Student: The target is a DUF3783 domain-containing protein from Thermococcus.

Target sequence: MILVIGFEKEEFFKLKNILSEFKIYGVPEYCRDWVVEEVIEKAPSFKANTNWHWRKFILMHGIPNEKVKEVMKRIKLLGIPDVIFATTTPTSLTWKLEDLLNELIREDEYFRKLKEEKQKMNTFYLKIRKD

Starting nanobody, numbered sequentially: QVQLVETGGGLVQPGGSLRLSCTASGYSISYFAMNWVRQAPGKGLEWLSGINSDGSSKYYVDSVKGRFTISRDNAKNTLYLQMNSLQPDDTAVYFCAREALRFTEDDGFAYWGQGTQVTVSS

Structure prediction before any mutation:
Amino acid sequence: MILVIGFEKEEFFKLKNILSEFKIYGVPEYCRDWVVEEVIEKAPSFKANTNWHWRKFILMHGIPNEKVKEVMKRIKLLGIPDVIFATTTPTSLTWKLEDLLNELIREDEYFRKLKEEKQKMNTFYLKIRKD
Amino acid sequence: QVQLVETGGGLVQPGGSLRLSCTASGYSISYFAMNWVRQAPGKGLEWLSGINSDGSSKYYVDSVKGRFTISRDNAKNTLYLQMNSLQPDDTAVYFCAREALRFTEDDGFAYWGQGTQVTVSS
Repeated sequence: MILVIGFEKEEFFKLKNILSEFKIYGVPEYCRDWVVEEVIEKAPSFKANTNWHWRKFILMHGIPNEKVKEVMKRIKLLGIPDVIFATTTPTSLTWKLEDLLNELIREDEYFRKLKEEKQKMNTFYLKIRKD
Repeated sequence: QVQLVETGGGLVQPGGSLRLSCTASGYSISYFAMNWVRQAPGKGLEWLSGINSDGSSKYYVDSVKGRFTISRDNAKNTLYLQMNSLQPDDTAVYFCAREALRFTEDDGFAYWGQGTQVTVSS
């Protein structure tokens, strides 16, 4: 199952088209304070706009890691920027959705900074090797 | 290098209390949710409690609600577990863990400490 948050209507239709073999659902804003496991349980009944968050999330539940990588590759080919990909875990299933989304943003911020630090160090290292 | 080091375990009588600490190095815990898990002899891992990055939300498994309290001090890069009313079935190795919630191919793996032994003997 794939849950989507923060996508515009046209983007969501594109996602459904490229992921047609997956069960994909948009999550409405009223789920903000729901437990994630409850959101997953009720997801087939949702009929609402997902474009209520400033960030874009792809939450994957019960999908094998090889299929997770395939989903990410297909979505990246659509050219939609700044998408956060997550899989559910036994711990995240017990969280409020809003708490999970906020923590995903915090983690993304950390790894972006870490990647920038690695790139700066690599560039600096190449410069000193010229001598 | 990311490291998590648990301390504060030991031998305690039933009804007693212990406070576990977990000190992180090589990263700031302020960016991550942190968790306590345990493994009793001959059992699998059991998740106990979690706390979000700023400490505003705390989560507990039902069996420890009211007895255990998770907290964090981000300035000291340290996670805590206060354990009260300990019983023999709380005997286990206790681990702190950073769970990566976002999916990535290389970064964001969960990190675990080496654990601290808690023994509640009757």

Tutor: None of these binders has been made or tested, so all structures and binding effects are predictions.

Student: The first design changes G to S at position 26, Y to N at 31 and S to T at 57. On the target, G26 grazes Y110, Y31 rests against R106 and Y110, and S57 hydrogen-bonds to D99. Real talk, is this bad news for binding?

Tutor: No, the predicted news is neutral, so the parent sequence stays. The binder shifts, N31 meets target W95, and S26 and T57 make no lasting contact.

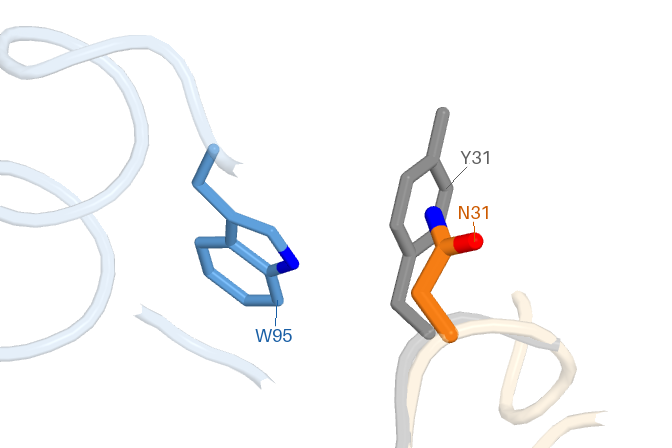
Y to N at 31 near target W95, with the old binder overlaid on the new pose (old side chain gray, new orange, target blue). The close-ups each come from a single predicted structure, whose polar contacts are dashed; only those that persist from model to model count as bonds in the text.

Student: Assess A to T at 100 with L to F at 101. A100 brushes target E107, while L101 touches target W95, L100, E103 and E107.

Tutor: Likely to gain affinity, and both mutations carry forward. T100 meets target F111. F101 keeps a backbone hydrogen bond to target E107 and contacts T91, S92, W95, L100, E103 and L104. Its ring may fill this largely nonpolar patch better, though either mutation could contribute.

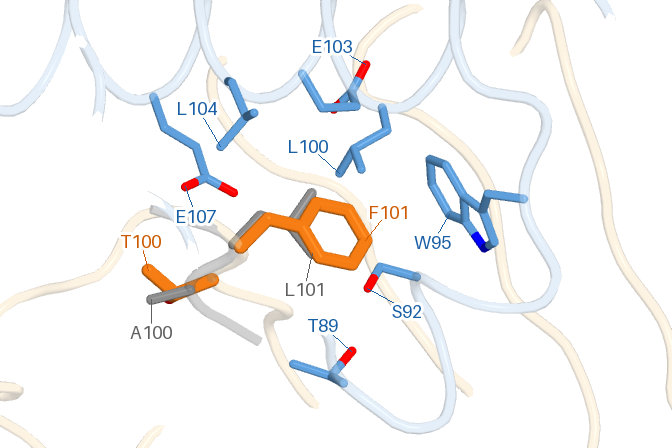
L to F at 101 and A to T at 100, with target W95, L100 and L104.

Student: How does I to M at 29 with F to Y at 103 look? I29 has no stable contact. F103 lies against target V68, K69, M72 and A86, pairing backbones with F85.

Tutor: Promising: predicted binding improves, making this the parent sequence. Y103 keeps the pairing and much of the packing, and adds a hydrogen bond to target N65. Its hydroxyl is a plausible cause, although M29, still without a partner, could act indirectly.

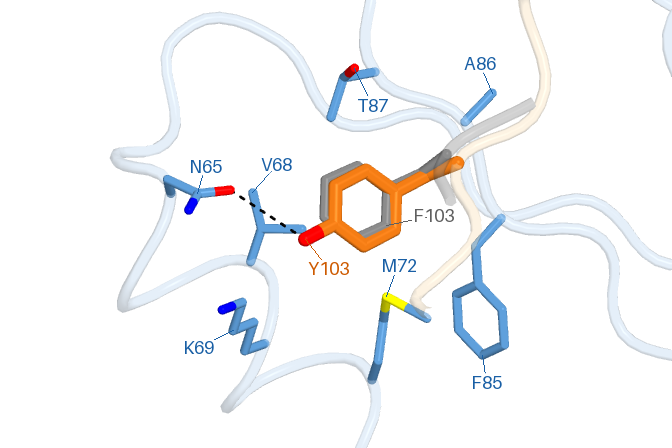
F to Y at 103, with target N65, V68, M72 and F85.

Student: Is Y to M at 31 with F to I at 32 bad news? Y31 touches target R106, E109 and Y110, and F32 touches target E107, Y110 and F111.

Tutor: No, modelled binding holds, and the parent sequence stands. The binder repositions: M31's backbone bonds to target W95, and I32 meets target T91. A new salt bridge from binder R98 to target E103 may help offset lost CDR1 contacts.

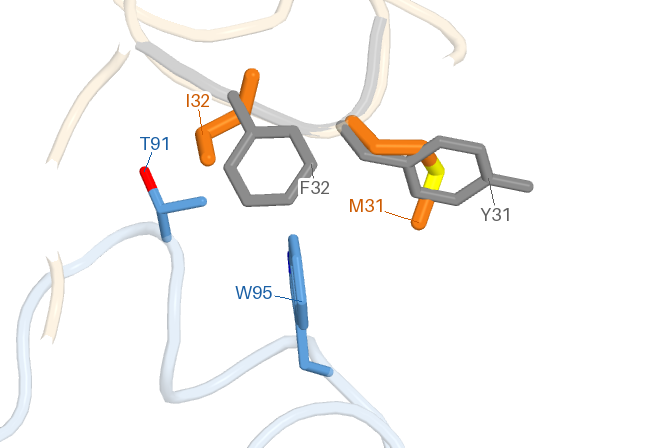
Y to M at 31 and F to I at 32 near target T91 and W95, with the old binder overlaid.

Student: Assess D to S at 54, S to A at 57 and E to P at 105. D54 has no regular partner, S57 bonds to target D99, and E105 forms a salt bridge with target K76.

Tutor: Affinity probably holds, and the mutations aren't kept. A57 only skims target D99, while S54 and P105 lack steady contacts. Both lost polar links therefore seem dispensable.

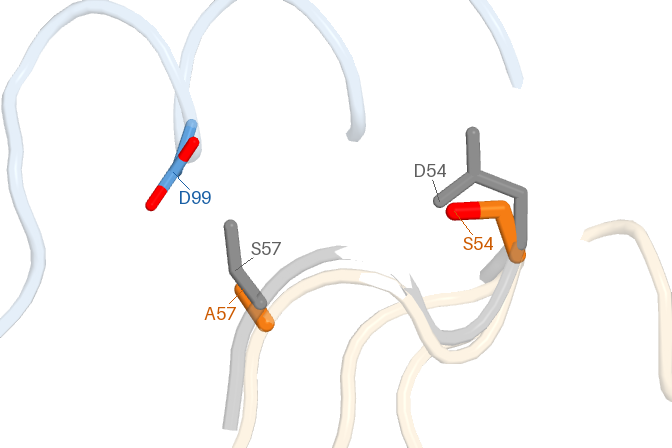
S to A at 57 and D to S at 54, with target D99.

Student: How does reverting F to L at 101 and Y to F at 103 look? F101 fills the patch around target W95, and Y103 bonds to target N65.

Tutor: Poor; predicted binding deteriorates sharply. L101 doesn't reach target T91, S92 or L104, and F103 lacks the bond to N65. Either loss could matter.

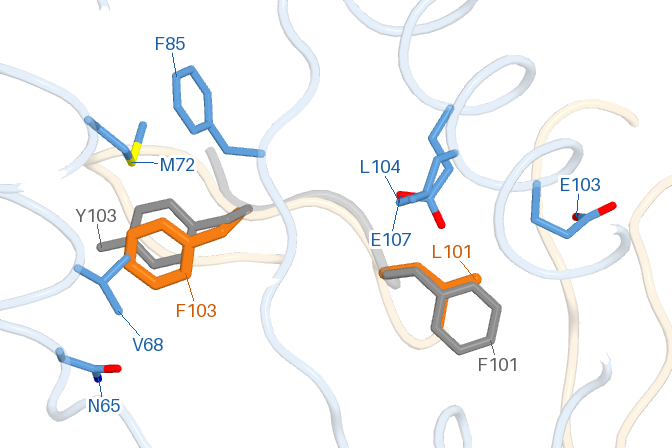
F to L at 101 and Y to F at 103, with target N65, F85 and L104.

Student: Real talk, is F to A at 32 with E to Y at 105 bad news? F32 leans on target E107, Y110 and F111, and E105 pairs with target K76.

Tutor: Yes, computed binding suffers badly. Y105 settles against target K69 and M72, but A32 merely grazes target E103, and neighboring binder Y31 loses some packing. Alanine may be too small to support that loop.

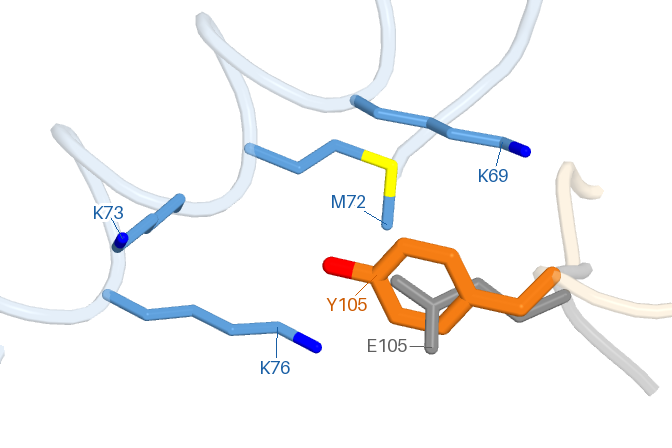
E to Y at 105, with target K69, M72, K73 and K76.

Student: Assess S to D at 28, E to P at 105 and A to D at 110. Only E105 has a steady partner, target K76.

Tutor: Likely neither gain nor loss, so the parent sequence remains. D28 brushes target Y110, while P105 and D110 engage nothing consistently. Binder R102 also loses its salt bridge to target D108, suggesting that link isn't essential.

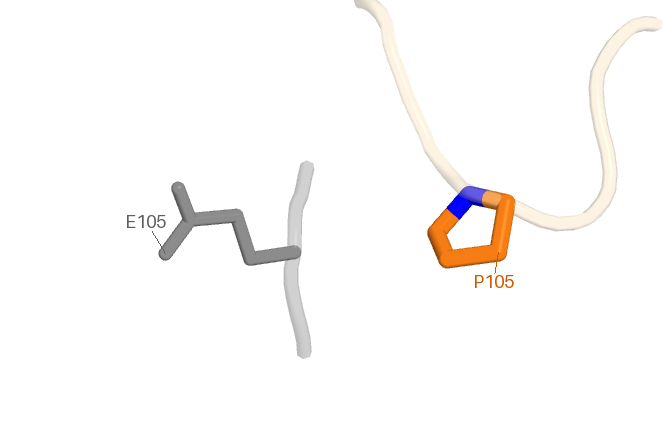
E to P at 105, with the old binder overlaid and no target residue close enough to draw.

Student: How do S to A at 57, T to A at 100 and R to F at 102 look? S57 bonds to target D99 and T100 touches target F111. R102 contacts target E107 and F111 and pairs with D108.

Tutor: Poor; binding is expected to weaken. F102 lies against target I84, E107, D108 and F111 but cannot form the salt bridge, and both alanines largely lose contact. The binder also shifts, shedding CDR1 contacts, so the cost may be cumulative.

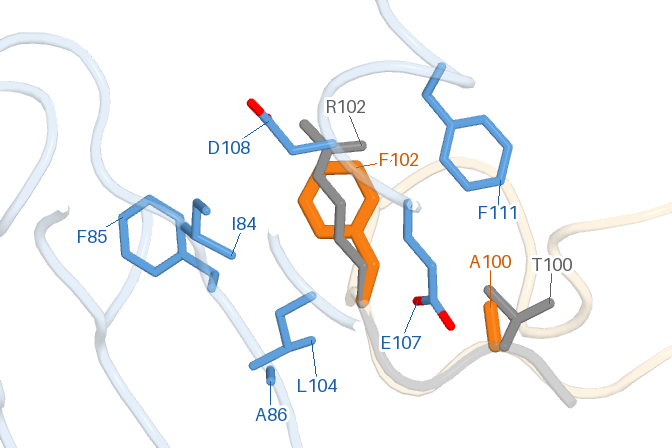
R to F at 102 and T to A at 100, with target I84, D108 and F111.

Student: Are N to S at 35, Y to R at 103 and D to L at 107 bad news? N35 skims target T91, Y103 spans target N65, V68, M72, F85 and A86, and D107 has no lasting contact.

Tutor: No, they're predicted to be neutral and aren't adopted. S35 and L107 add no contacts. R103 retains the bond to target N65 and the backbone pairing, its long chain and polar tip apparently standing in for tyrosine.

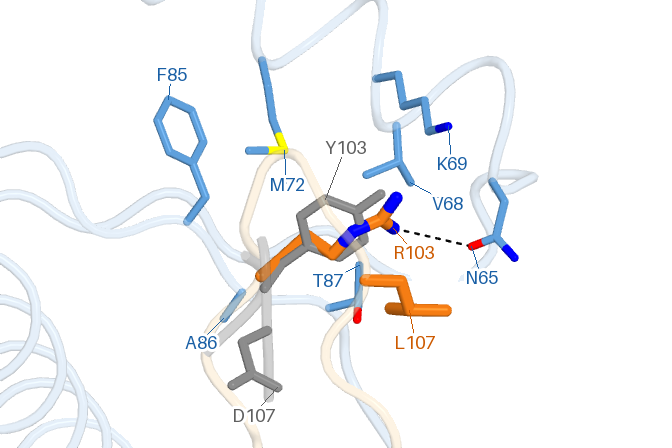
Y to R at 103 and D to L at 107, with target N65, M72 and F85.

Student: Assess N to I at 52 with F to T at 101. Both old residues touch target W95 and E103, and F101 also reaches T91, S92, L100 and L104.

Tutor: Likely to lose a great deal of affinity. I52 disengages, and T101 contacts only target W95 and E107. Its extra hydrogen bond to E107 seemingly cannot replace the packing lost at both positions.

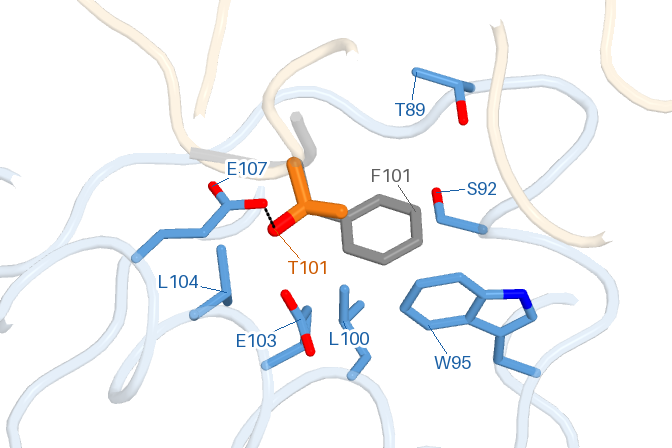
F to T at 101, with target W95, L104 and E107.

Student: How does F to R at 32 with Y to Q at 103 look? F32 sits against target E107, Y110 and F111, and Y103 bonds to target N65.

Tutor: Very poor; modelled binding falls steeply. R32 forms salt bridges with target E103 and E107, but the binder moves and CDR1 loses contacts with target R106 and Y110. Q103 keeps its packing but misses N65. The new charge pairs apparently don't compensate.

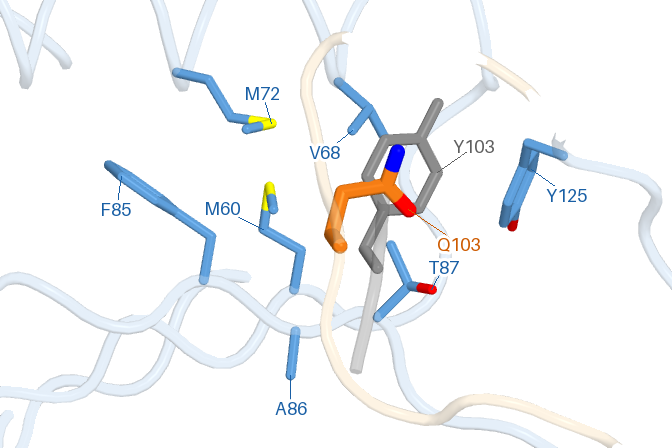
Y to Q at 103, with target V68, M72 and F85.

Student: Are D to S at 54, T to A at 100 and Y to F at 103 bad news? D54 lacks a partner, T100 touches target F111, and Y103 bonds to target N65.

Tutor: Yes, predicted binding suffers. S54 stays unengaged, A100 loses target F111, and F103 touches N65 without a hydrogen bond. Those two losses are the likeliest causes.

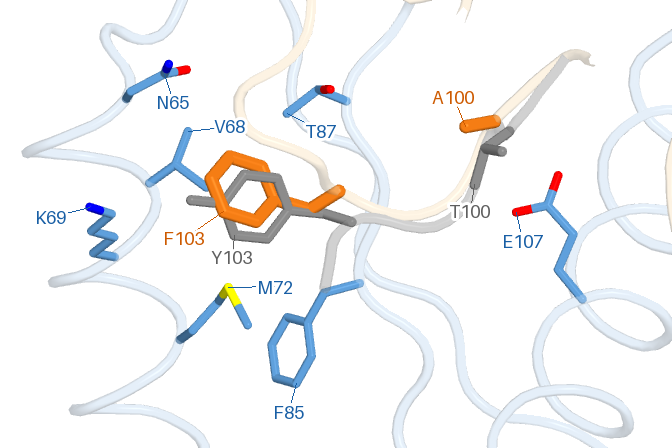
Y to F at 103 and T to A at 100, with target N65, F85 and E107.

Student: Assess N to T at 35, E to P at 105 and D to G at 107. N35 grazes target T91, E105 pairs with target K76, and D107 has no stable contact.

Tutor: Likely to gain affinity, and this becomes the parent sequence. T35 still grazes target T91, P105 brushes target N65, and G107 stays unengaged, so contacts don't explain the gain. Proline and glycine might reshape CDR3 together, though the earlier designs containing P105 come out neutral.

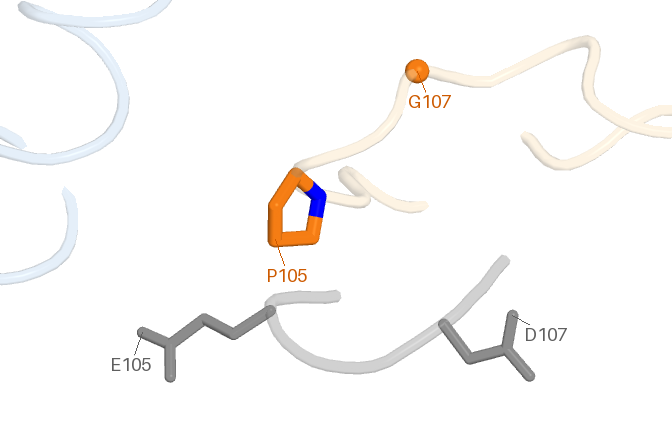
E to P at 105 and D to G at 107, with the old binder overlaid and no target residue close enough to draw.

Student: How does T to N at 100 with Y to F at 103 look? T100 still touches target F111, and Y103 still bonds to target N65.

Tutor: Unremarkable, with predicted binding unchanged, so neither is kept. N100 only skims target E107. F103 loses the bond to N65 but retains the backbone pairing and most packing, which may suffice here.

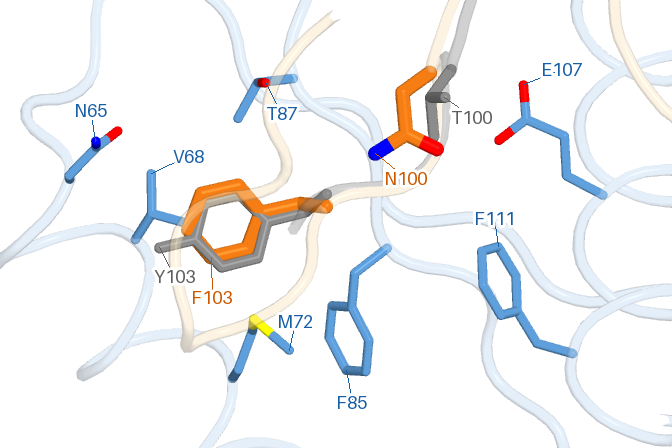
Y to F at 103 and T to N at 100, with target N65, E107 and F111.

Student: Which design is best overall?

Tutor: The one carrying M29, T35, T100, F101, Y103, P105 and G107, predicted to bind far better than the start: QVQLVETGGGLVQPGGSLRLSCTASGYSMSYFAMTWVRQAPGKGLEWLSGINSDGSSKYYVDSVKGRFTISRDNAKNTLYLQMNSLQPDDTAVYFCARETFRYTPDGGFAYWGQGTQVTVSS

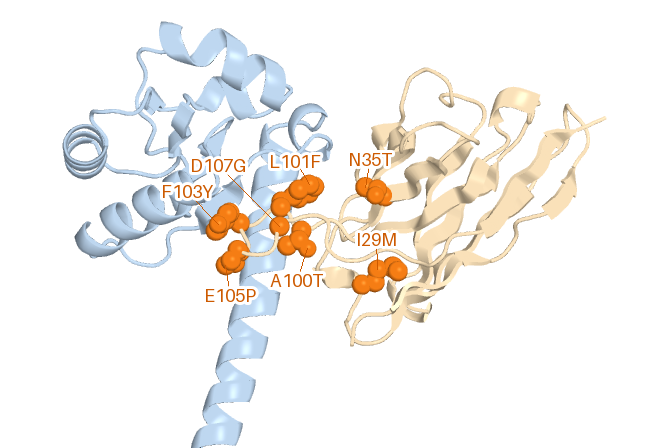
The final complex, with the target pale blue, the binder pale orange and mutated side chains as orange spheres.

Student: So what does this target want?

Tutor: The predictions favor phenylalanine at binder position 101, against target W95, L100 and L104. At 103 they favor a large side chain covering target V68 and M72 while its backbone pairs with F85. Tyrosine and arginine both reach target N65, though that bond isn't always needed. Binder T100, R102 and F32 gather around target F111, and N52 and Y59 rest on target W95. Binder T35, P105 and G107 are favored as a set.

They disfavor designs with a smaller residue at 101, a return to alanine at 100, or alanine or arginine at 32, where nonpolar isoleucine is tolerated. Each warning comes from combined mutations, so individual blame remains an inference.